# Nanobody designs against an HNH domain-containing protein

Target, an HNH domain-containing protein: MTFRNKKLLDIARGQACVMCGNQDDTVVAAHSNLLEHGKGRGLKAHDGMHAWLCYVCHTEYDQGNKMDKAERREYILTAICKTYMELWNKELIGVK

Starting nanobody, numbered sequentially along the chain: QVQLVESGGGLVQAEGSLRLSCLVSGDTYRVFSEGWYRQAPGKQREFVARILFKKRIDYADSVRGRFTISKDNSKKTLYLQMGSLQPEDTAVYYCRLTGLLDYWGQGTQVTVSS

In silico complex, binder last:
């Protein structure tokens, strides 16, 4: 069962983009497109597998010919890790 | 040990030009982004320009057409050519190398007088 949490994704609004630092109203919780993160036909990846990306950085990831497959993978994995660290550092997630 | 040392800052008149350099010494972990950021007094640090995967160049909208980022791999030096400078460009400028680890320089002051 794929993890879903709307509140977690909504946190991205108002945050800084983890890849460029831009803090504008375009920053969203951008889902990973990797199959191992649960991406499928008509199915978004696990909600934990997201990154805070502004429009520019999100478009760089999503629009295909700018990065090869390995570069795209490295880009999104790095962005996810940075987002995870920010969530903890800002005390926005925790363990029960 | 990795050190990033910025140079080339200073005081310049409006509409003037400066070229910033960032010398990289030491062995980095894999990086895929090389860029410049700036911080004006009382403001958050903001993105200026970057080179992604050694081939894609992005600029902040506020500097597009006025600034040019480049790199000389033989000298391990990242450059920012800044033209048509305005007082709003006054800031400390930092170079940054990004992969899983982030490497930051200490910054160089750029002051644009009117």
């Amino acid at each position: 069962m794929t993890f879903r949490n709307k509140k977690l994704l909504d946190i991205a609004r108002g945050q800084a983009c983890v890849m460029c630092g831009n803090q504008d109203d375009t920053v969203v919780a951008a889902h990973s497109n990797l199959l191992e993160h649960g991406k499928g036909r008509g199915l978004k990846a696990h909600d934990g597998m997201h990154a805070w990306l502004c429009y520019v950085c999100h478009t760089e990831y999503d629009q295909g010919n700018k990065m090869d497959k390995a570069e795209r993978r490295e880009y999104i994995l790095t962005a996810i890790c940075k987002t995870y660290m920010e969530l903890w550092n800002k005390e926005l997630i925790g363990v029960k | 040990q990795v050190q990033l040392v910025e140079s080339g800052g200073g005081l310049v008149q409006a509409e003037g030009s400066l070229r910033l350099s960032c010398l990289v010494s030491g062995d980095t972990y894999r990086v895929f982004s090389e860029g410049w950021y700036r911080q004006a007094p009382g403001k958050q640090r903001e993105f200026v320009a970057r080179i992604l995967f050694k081939k894609r160049i992005d600029y902040a909208d506020s500097v597009r057409g006025r600034f040019t980022i480049s790199k000389d791999n033989s000298k391990k030096t990242l450059y920012l050519q800044m033209g048509s400078l305005q007082p709003e460009d006054t800031a400390v400028y930092y170079c940054r190398l990004t992969g899983l680890l982030d490497y930051w320089g200490q910054g160089t002051q750029v002051t644009v007088s009117s």

All structures and binding effects here are computed, and none come from measurements.

## CDR2 and the target's Glu71 and Tyr75

The first design mutates the binder with S33A and F53L, and predicted engagement of the target wanes sharply. In the starting design, our initial reference, binder Ser33 has no steady contact, while Phe53 rests against the target's Glu71 and Tyr75. The variant has no reliable pose, so its contacts cannot explain the loss.

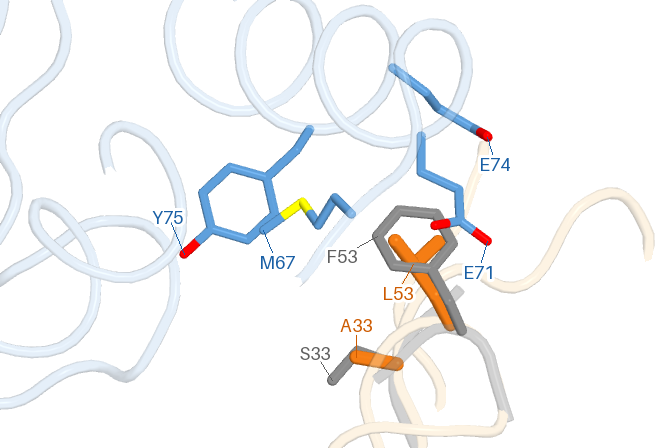
F53L and S33A on the reference pose near target Glu71 and Tyr75, with old side chains gray, new ones orange and target residues blue. The close-ups each come from a single predicted structure, whose polar contacts are dashed; the text counts only contacts that most of the models share.

The L52Y/F53W/D58N variant is predicted to bind much less strongly. Binder Leu52 and Phe53 both lean on target Tyr75 in the reference, and Asp58 sits near the like-charged target Glu60. Asn should relieve that repulsion, but no dependable pose emerges. Perhaps two enlarged neighbors are more than this surface can accommodate.

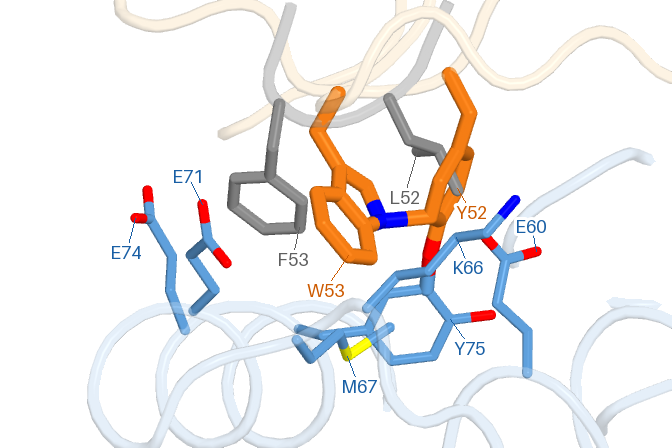
F53W and L52Y near target Glu60, Glu71 and Tyr75.

R50Q, F53K and G99I together are predicted to strongly disfavor complex formation. Binder Arg50 only grazes the target around Cys20, as Gly99 does at Thr78 and Lys82. The more substantial contact at stake is Phe53's, where a flexible, charged chain replaces a ring lying against target Tyr75. Without a credible pose, the cause stays open.

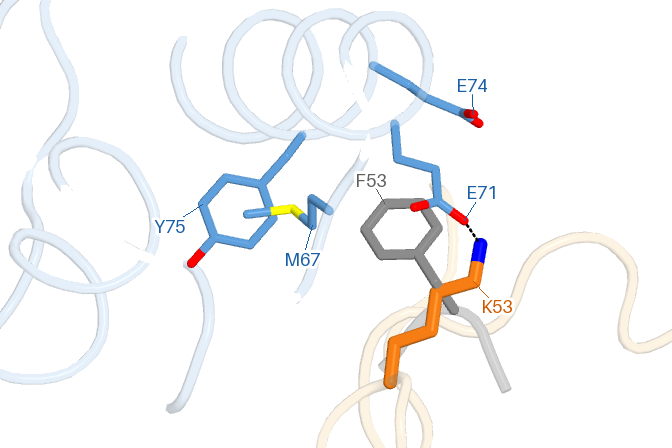
F53K near target Met67, Glu71 and Tyr75.

## The surface around target Met19 and Cys20

In the F32Y/F53L/T98I variant, the modelled interaction with the target is strengthened, and the binder shifts position. In CDR3, Thr98 only brushed target Lys82, whereas Ile98 settles against Met19 and Cys20, sulfur-containing residues that suit a nonpolar partner. In CDR1, the ring at 32 keeps target Met19 and trades Glu74 and Thr78 for Tyr75. Binder Leu53 keeps Tyr75 too, exchanging target Glu71 for Glu60 and Met67.

Elsewhere, binder Arg50 gains a hydrogen bond to the target's Cys20 backbone, and Leu52 moves from Tyr75 to Cys20. Binder Arg30 gains a salt bridge to target Glu71 as Lys55 loses its own. Better coverage of Met19 and Cys20 plausibly helps, though no single mutation can take the credit. This becomes the reference.

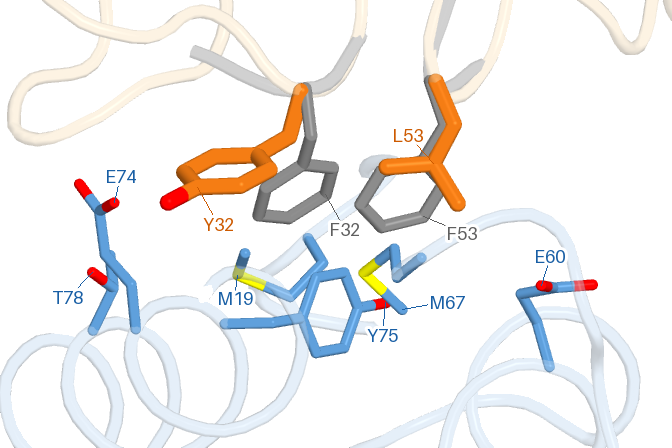
F32Y and F53L near target Met19, Glu60, Met67 and Tyr75, with the old binder laid onto the new pose.

With S33A, L52I and G99S, predicted affinity is far lower than the reference's. The pose shifts again: binder residues 33 and 52 both leave target Cys20, with Ile52 landing on Glu71. Ser99 keeps Gly99's backbone hydrogen bond to target Lys82, but Arg50's bond to Cys20 and Arg30's bridge to Glu71 disappear. Pulling away from Cys20 may be the cost.

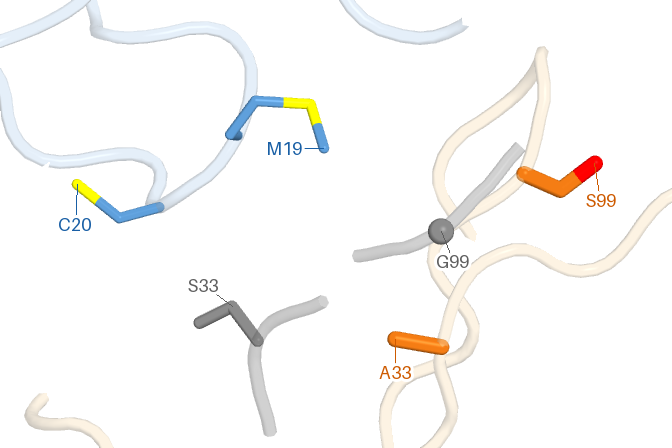
G99S and S33A, with target Met19 and Cys20.

With L52I, K55D and G99S, predicted engagement intensifies. This time binder Ile52 stays on target Cys20, and Ser99 again keeps the bond to Lys82. Binder Lys55 lay against target Lys66, a fellow positive charge, and Asp55 turns that encounter into a salt bridge. The charge reversal is an appealing explanation, although this design also differs from the previous one in retaining Ser33. All three mutations carry forward into the new reference.

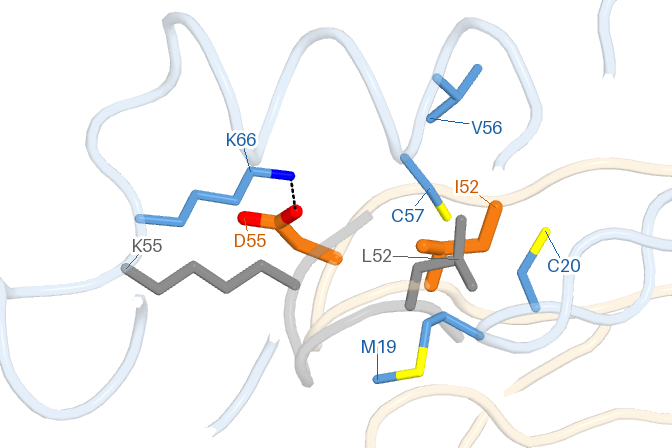
L52I and K55D near target Cys20, Val56 and Lys66.

The Y32L/I52K/L100R variant is expected to bind far less strongly. It gives up the binder ring that spans target Met19, Tyr75 and Thr78, and puts a charge where Ile52 met Cys20. It also adds a positive side chain at binder position 100, whose backbone bonds to the positive target Lys82. Any of these could hurt, and no trustworthy pose is available to separate them.

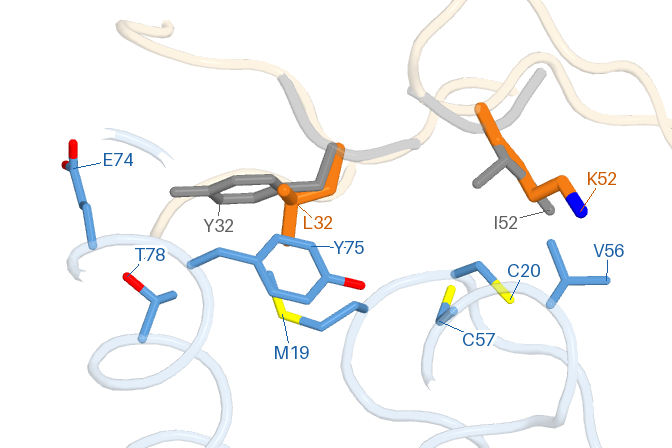
Y32L and I52K on the reference pose near target Met19, Cys20, Tyr75 and Thr78.

R56S with I98G likely disfavors complex formation, by a large predicted margin. Binder Arg56 lay along target Val56, while Ser56 just skims Lys66. Gly98 has no side chain to replace Ile98's cover over target Met19 and Cys20, and binder Leu100 loses its bond to Lys82. New hydrogen bonds from binder Ser33 and Tyr37 to the target backbone apparently cannot make up for the lost packing.

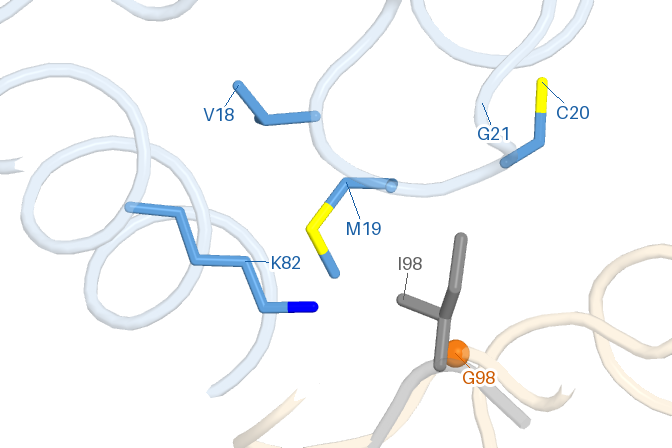
I98G near target Met19, Cys20 and Lys82.

## CDR1, CDR3 and the target's helical face

In the R30H/S99V/D102L variant, the computed interaction is greatly weakened, and no convincing pose remains. Binder Arg30 forms salt bridges with target Glu71 and Glu74 in the reference, a job poorly suited to the shorter, mostly neutral His. Near target Lys82, the binder also trades the polar Ser99 and the lightly touching Asp102 for nonpolar residues.

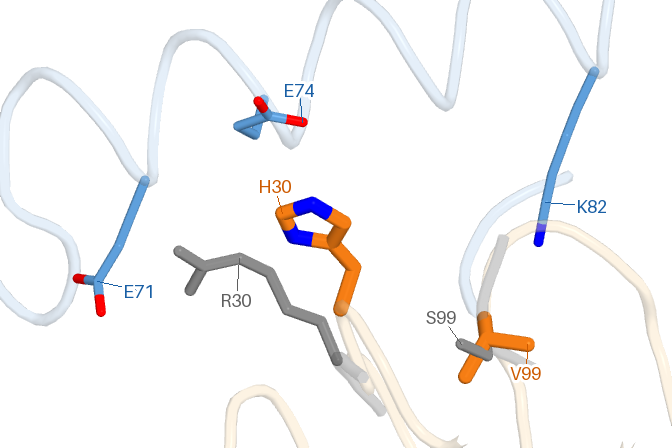
R30H and S99V near target Glu71, Glu74 and Lys82.

The Y32I/L101Y variant's predicted affinity is much lower than the reference's, again without a well-defined pose. Binder Leu101 makes only glancing contact with target Lys82, so suspicion falls more on position 32. A short, branched Ile may be unable to span target Met19, Tyr75 and Thr78 as the ring does.

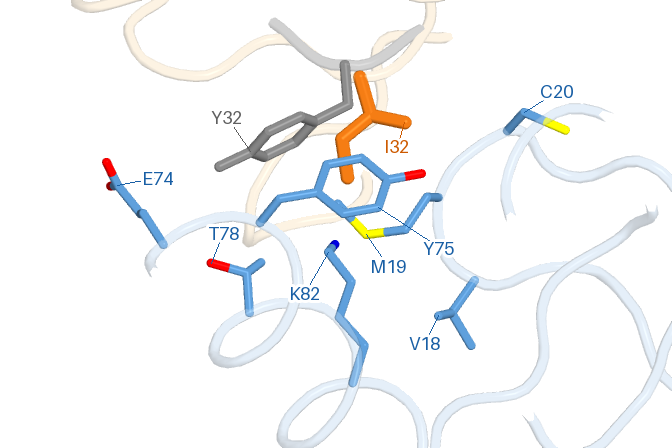
Y32I on the reference pose near target Met19, Tyr75 and Thr78.

## Binder positions facing the Cys20 loop

Modelled engagement falls steeply with S33D, I52F and I98P. Binder Asp33 makes only faint contact where Ser33 sat against target Cys20. Phe52 keeps Cys20 and adds Cys57, but Pro98 gives up Ile98's packing on Met19 and Cys20 for a backbone bond to target Lys82. Binder Tyr32 also loses Met19, so uncovering this nonpolar patch is a plausible cause.

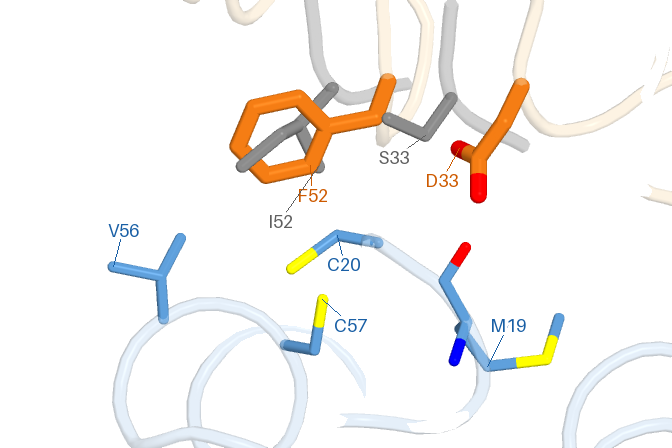
I52F and S33D near target Met19, Cys20 and Cys57.

The S33Y/R50S variant is predicted to bind far more weakly. Binder Tyr33 still meets target Cys20, but Ser50 has no steady contact. Arg50 lay along target Cys20 and Asn22 and hydrogen-bonded to the Cys20 backbone, which Ser seems too short to do.

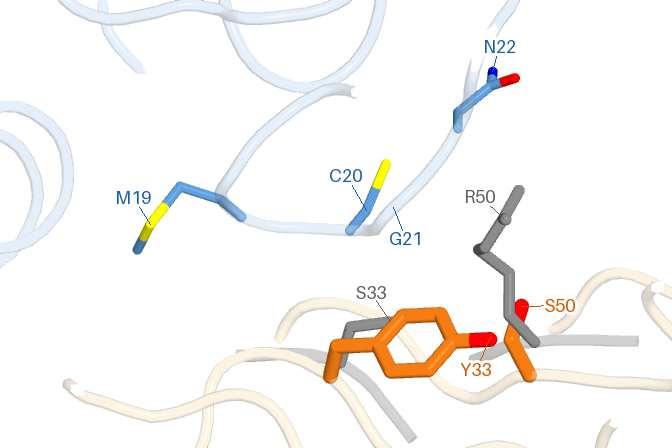
R50S and S33Y near target Cys20, Gly21 and Asn22.

Y29L, R50S and R56Y are predicted to disfavor complex formation, though less severely. Binder residue 29 has no steady contact either way, and Tyr56 takes over Arg56's contact with target Val56. Ser50 merely brushes target Cys20, while binder Ser33, Tyr37 and Phe47 pick up contacts along that loop. These may soften the loss, but both designs lacking Arg50 fall behind.

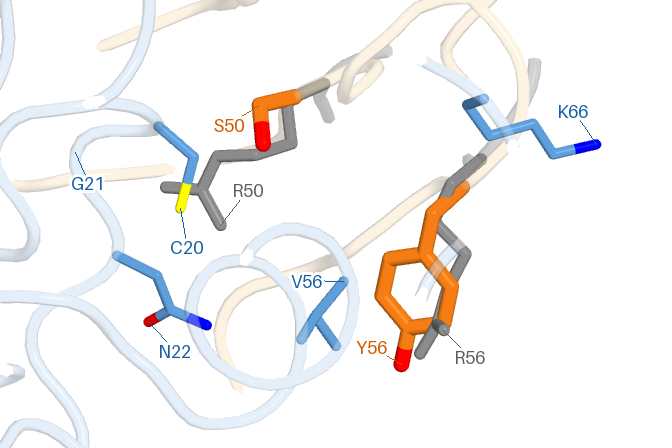
R50S and R56Y near target Cys20, Asn22 and Val56.

In the S33F/R56Q/S99D variant, the predicted interaction is much weakened. Binder Phe33 keeps target Cys20 and Asp99 keeps the backbone bond to Lys82, but Gln56 scarcely reaches Val56. Binder Arg50 loses its hydrogen bond to Cys20 and its contact with Asn22, perhaps crowded by the new ring. Arg30 also loses target Glu71, and fresh bonds from binder Lys54 to Lys66 and Glu71 do not appear to compensate.

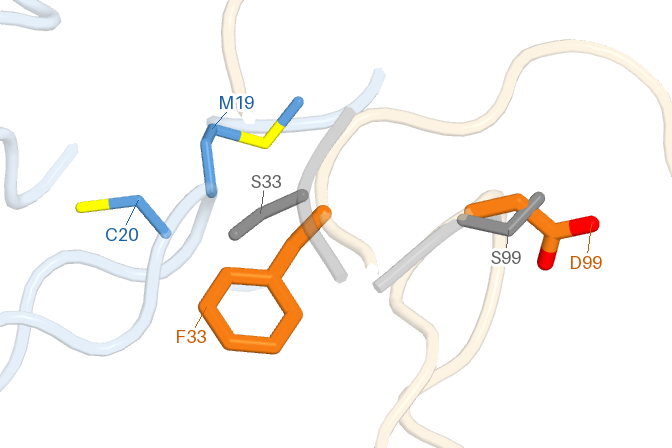
S33F and S99D, with target Met19 and Cys20.

## From target Met19 across to Glu74 and Lys82

With Y32V and I98F, computed affinity is far below the reference's, and the pose is unresolved. Both original binder residues touch target Met19. One shrinks and the other grows, so a simple swap of bulk between them does not seem to preserve the fit.

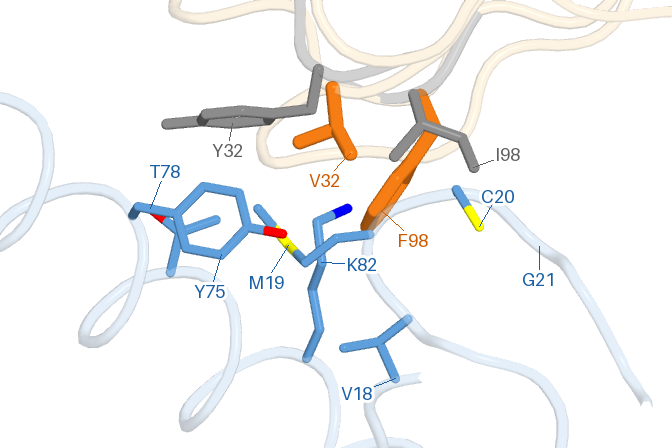
I98F and Y32V on the reference pose near target Met19, Cys20 and Tyr75.

Predicted engagement also drops heavily with Y32V, L101G and D102R, and no reliable pose is found. Binder residues 101 and 102 touch target Lys82 only lightly, although Arg102 could repel it. Every design replacing the ring at binder position 32 with an aliphatic residue has lost its pose, which suggests a need for an aromatic there.

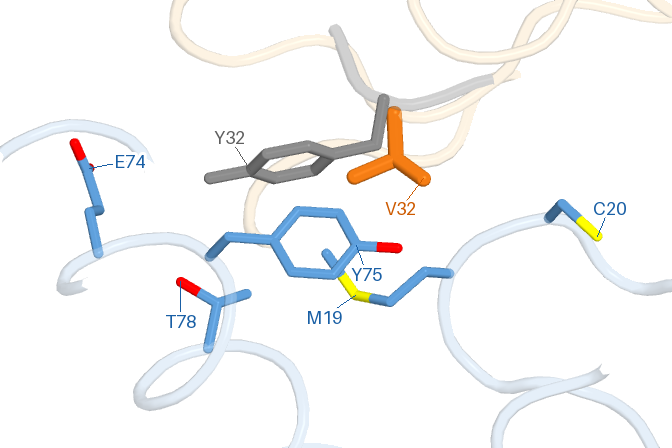
Y32V on the reference pose near target Met19, Tyr75 and Thr78.

The R30N/S99W variant is expected to bind much less strongly, and it too cannot be placed with confidence. Binder Asn30 lacks the charge and reach for Arg30's salt bridges to target Glu71 and Glu74. Trp99 adds considerable bulk where the binder's backbone approaches target Lys82. Either could be responsible.

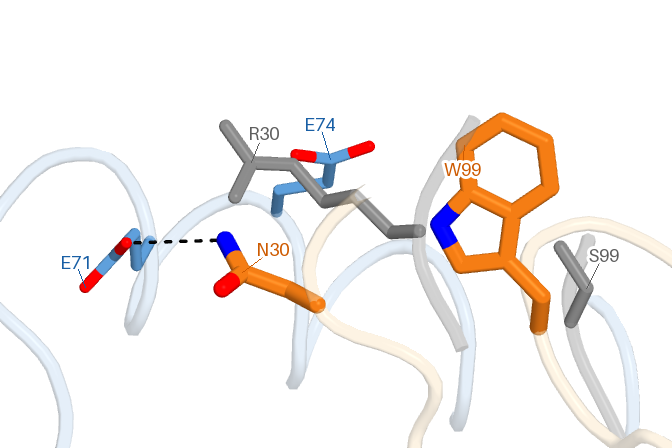
R30N and S99W, with target Glu71 and Glu74.

## The Val56 patch and the Met19 contact

S33A with R56I is predicted to favor complex formation. Here binder Ala33 keeps Ser33's contact with target Cys20. Ile56 retains target Val56 and adds Glu60 and Lys66, plausibly using the hydrocarbon parts of those side chains while removing a positive charge near Lys66. The gain comes despite binder Arg30 losing its bridge to Glu71 and Leu53 leaving Tyr75. This becomes the reference. S33A appeared earlier in two much weaker designs, so its effect may depend on the accompanying mutations.

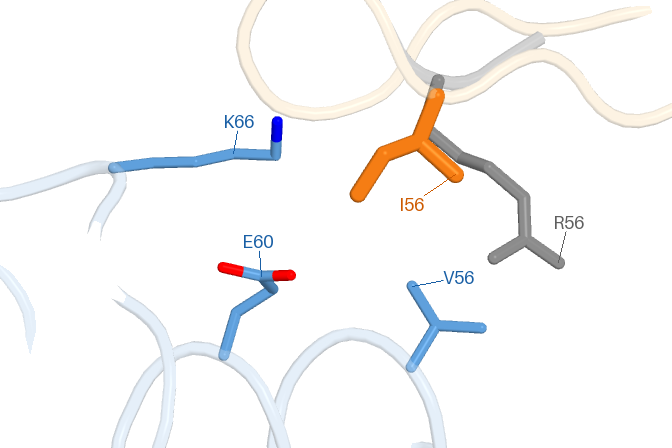
R56I near target Val56, Glu60 and Lys66.

In the Y29T/I98S variant, the modelled interaction is greatly weakened and the pose shifts. Binder Tyr29, which hydrogen-bonds to and rests against target Glu74 in the current reference, becomes a Thr that only grazes Met19. Ser98 leaves target Met19 and Cys20 for a slight touch on Glu71, and binder Leu100 loses its bond to Lys82. Both mutations remove contacts that probably help hold the binder in place.

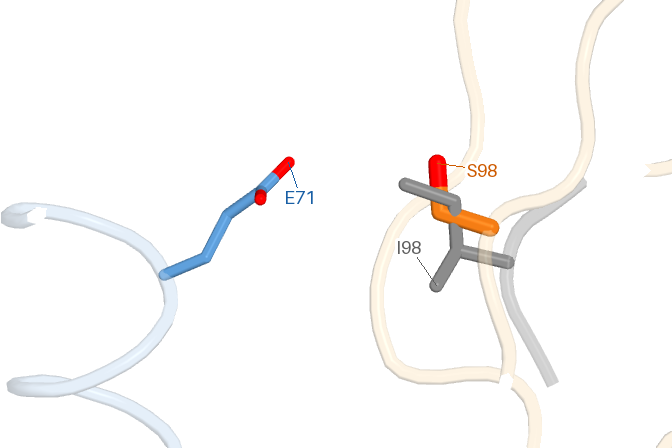
I98S near target Glu71, with the old binder laid onto the new pose.

## What this target wants from a binder

The best design carries F32Y, S33A, L52I, F53L, K55D, R56I, T98I and G99S. It has a confidently modelled interface and is predicted to bind far better than the starting nanobody.

Its sequence: QVQLVESGGGLVQAEGSLRLSCLVSGDTYRVYAEGWYRQAPGKQREFVARIILKDIIDYADSVRGRFTISKDNSKKTLYLQMGSLQPEDTAVYYCRLISLLDYWGQGTQVTVSS

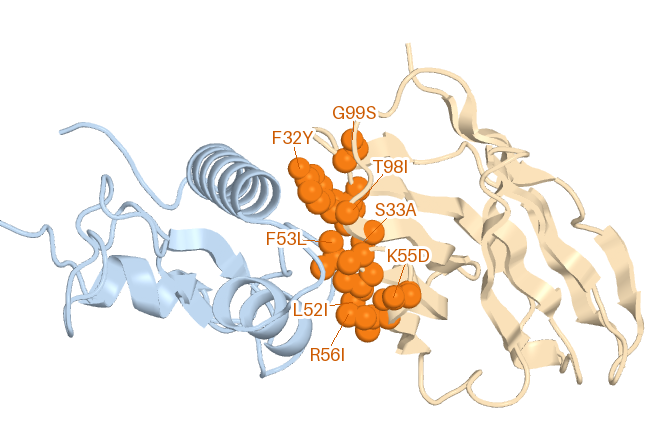
The final complex, with the target pale blue, the binder pale orange and side chains that differ from the start as orange spheres.

Since every design changes several residues at once, the preferences at individual positions are inferences. The predictions favor close, largely nonpolar coverage of the target's Met19 and Cys20. On the binder, that means an aromatic at 32, Ile at 98, an aliphatic at 52 and a small residue at 33, with Arg50 reaching the Cys20 backbone.

Around that center, they favor aliphatic binder residues at 53 and 56 near target Val56, Glu60 and Lys66, and complementary charges: binder Asp55 for Lys66, Arg30 for Glu74 and Asp102 for Lys82. Binder Tyr29 adds a hydrogen bond to Glu74, and the backbone at 99 and 100 bonds to Lys82.

The predictions argue against losing the binder's ring at 32, replacing Arg30 or Arg50 with shorter residues, or exchanging Ile98 for Gly, Pro, Ser or Phe. They also disfavor rings or charges at 33 and 52, Ser or Gln at 56, and Val, Ile or Trp at 99.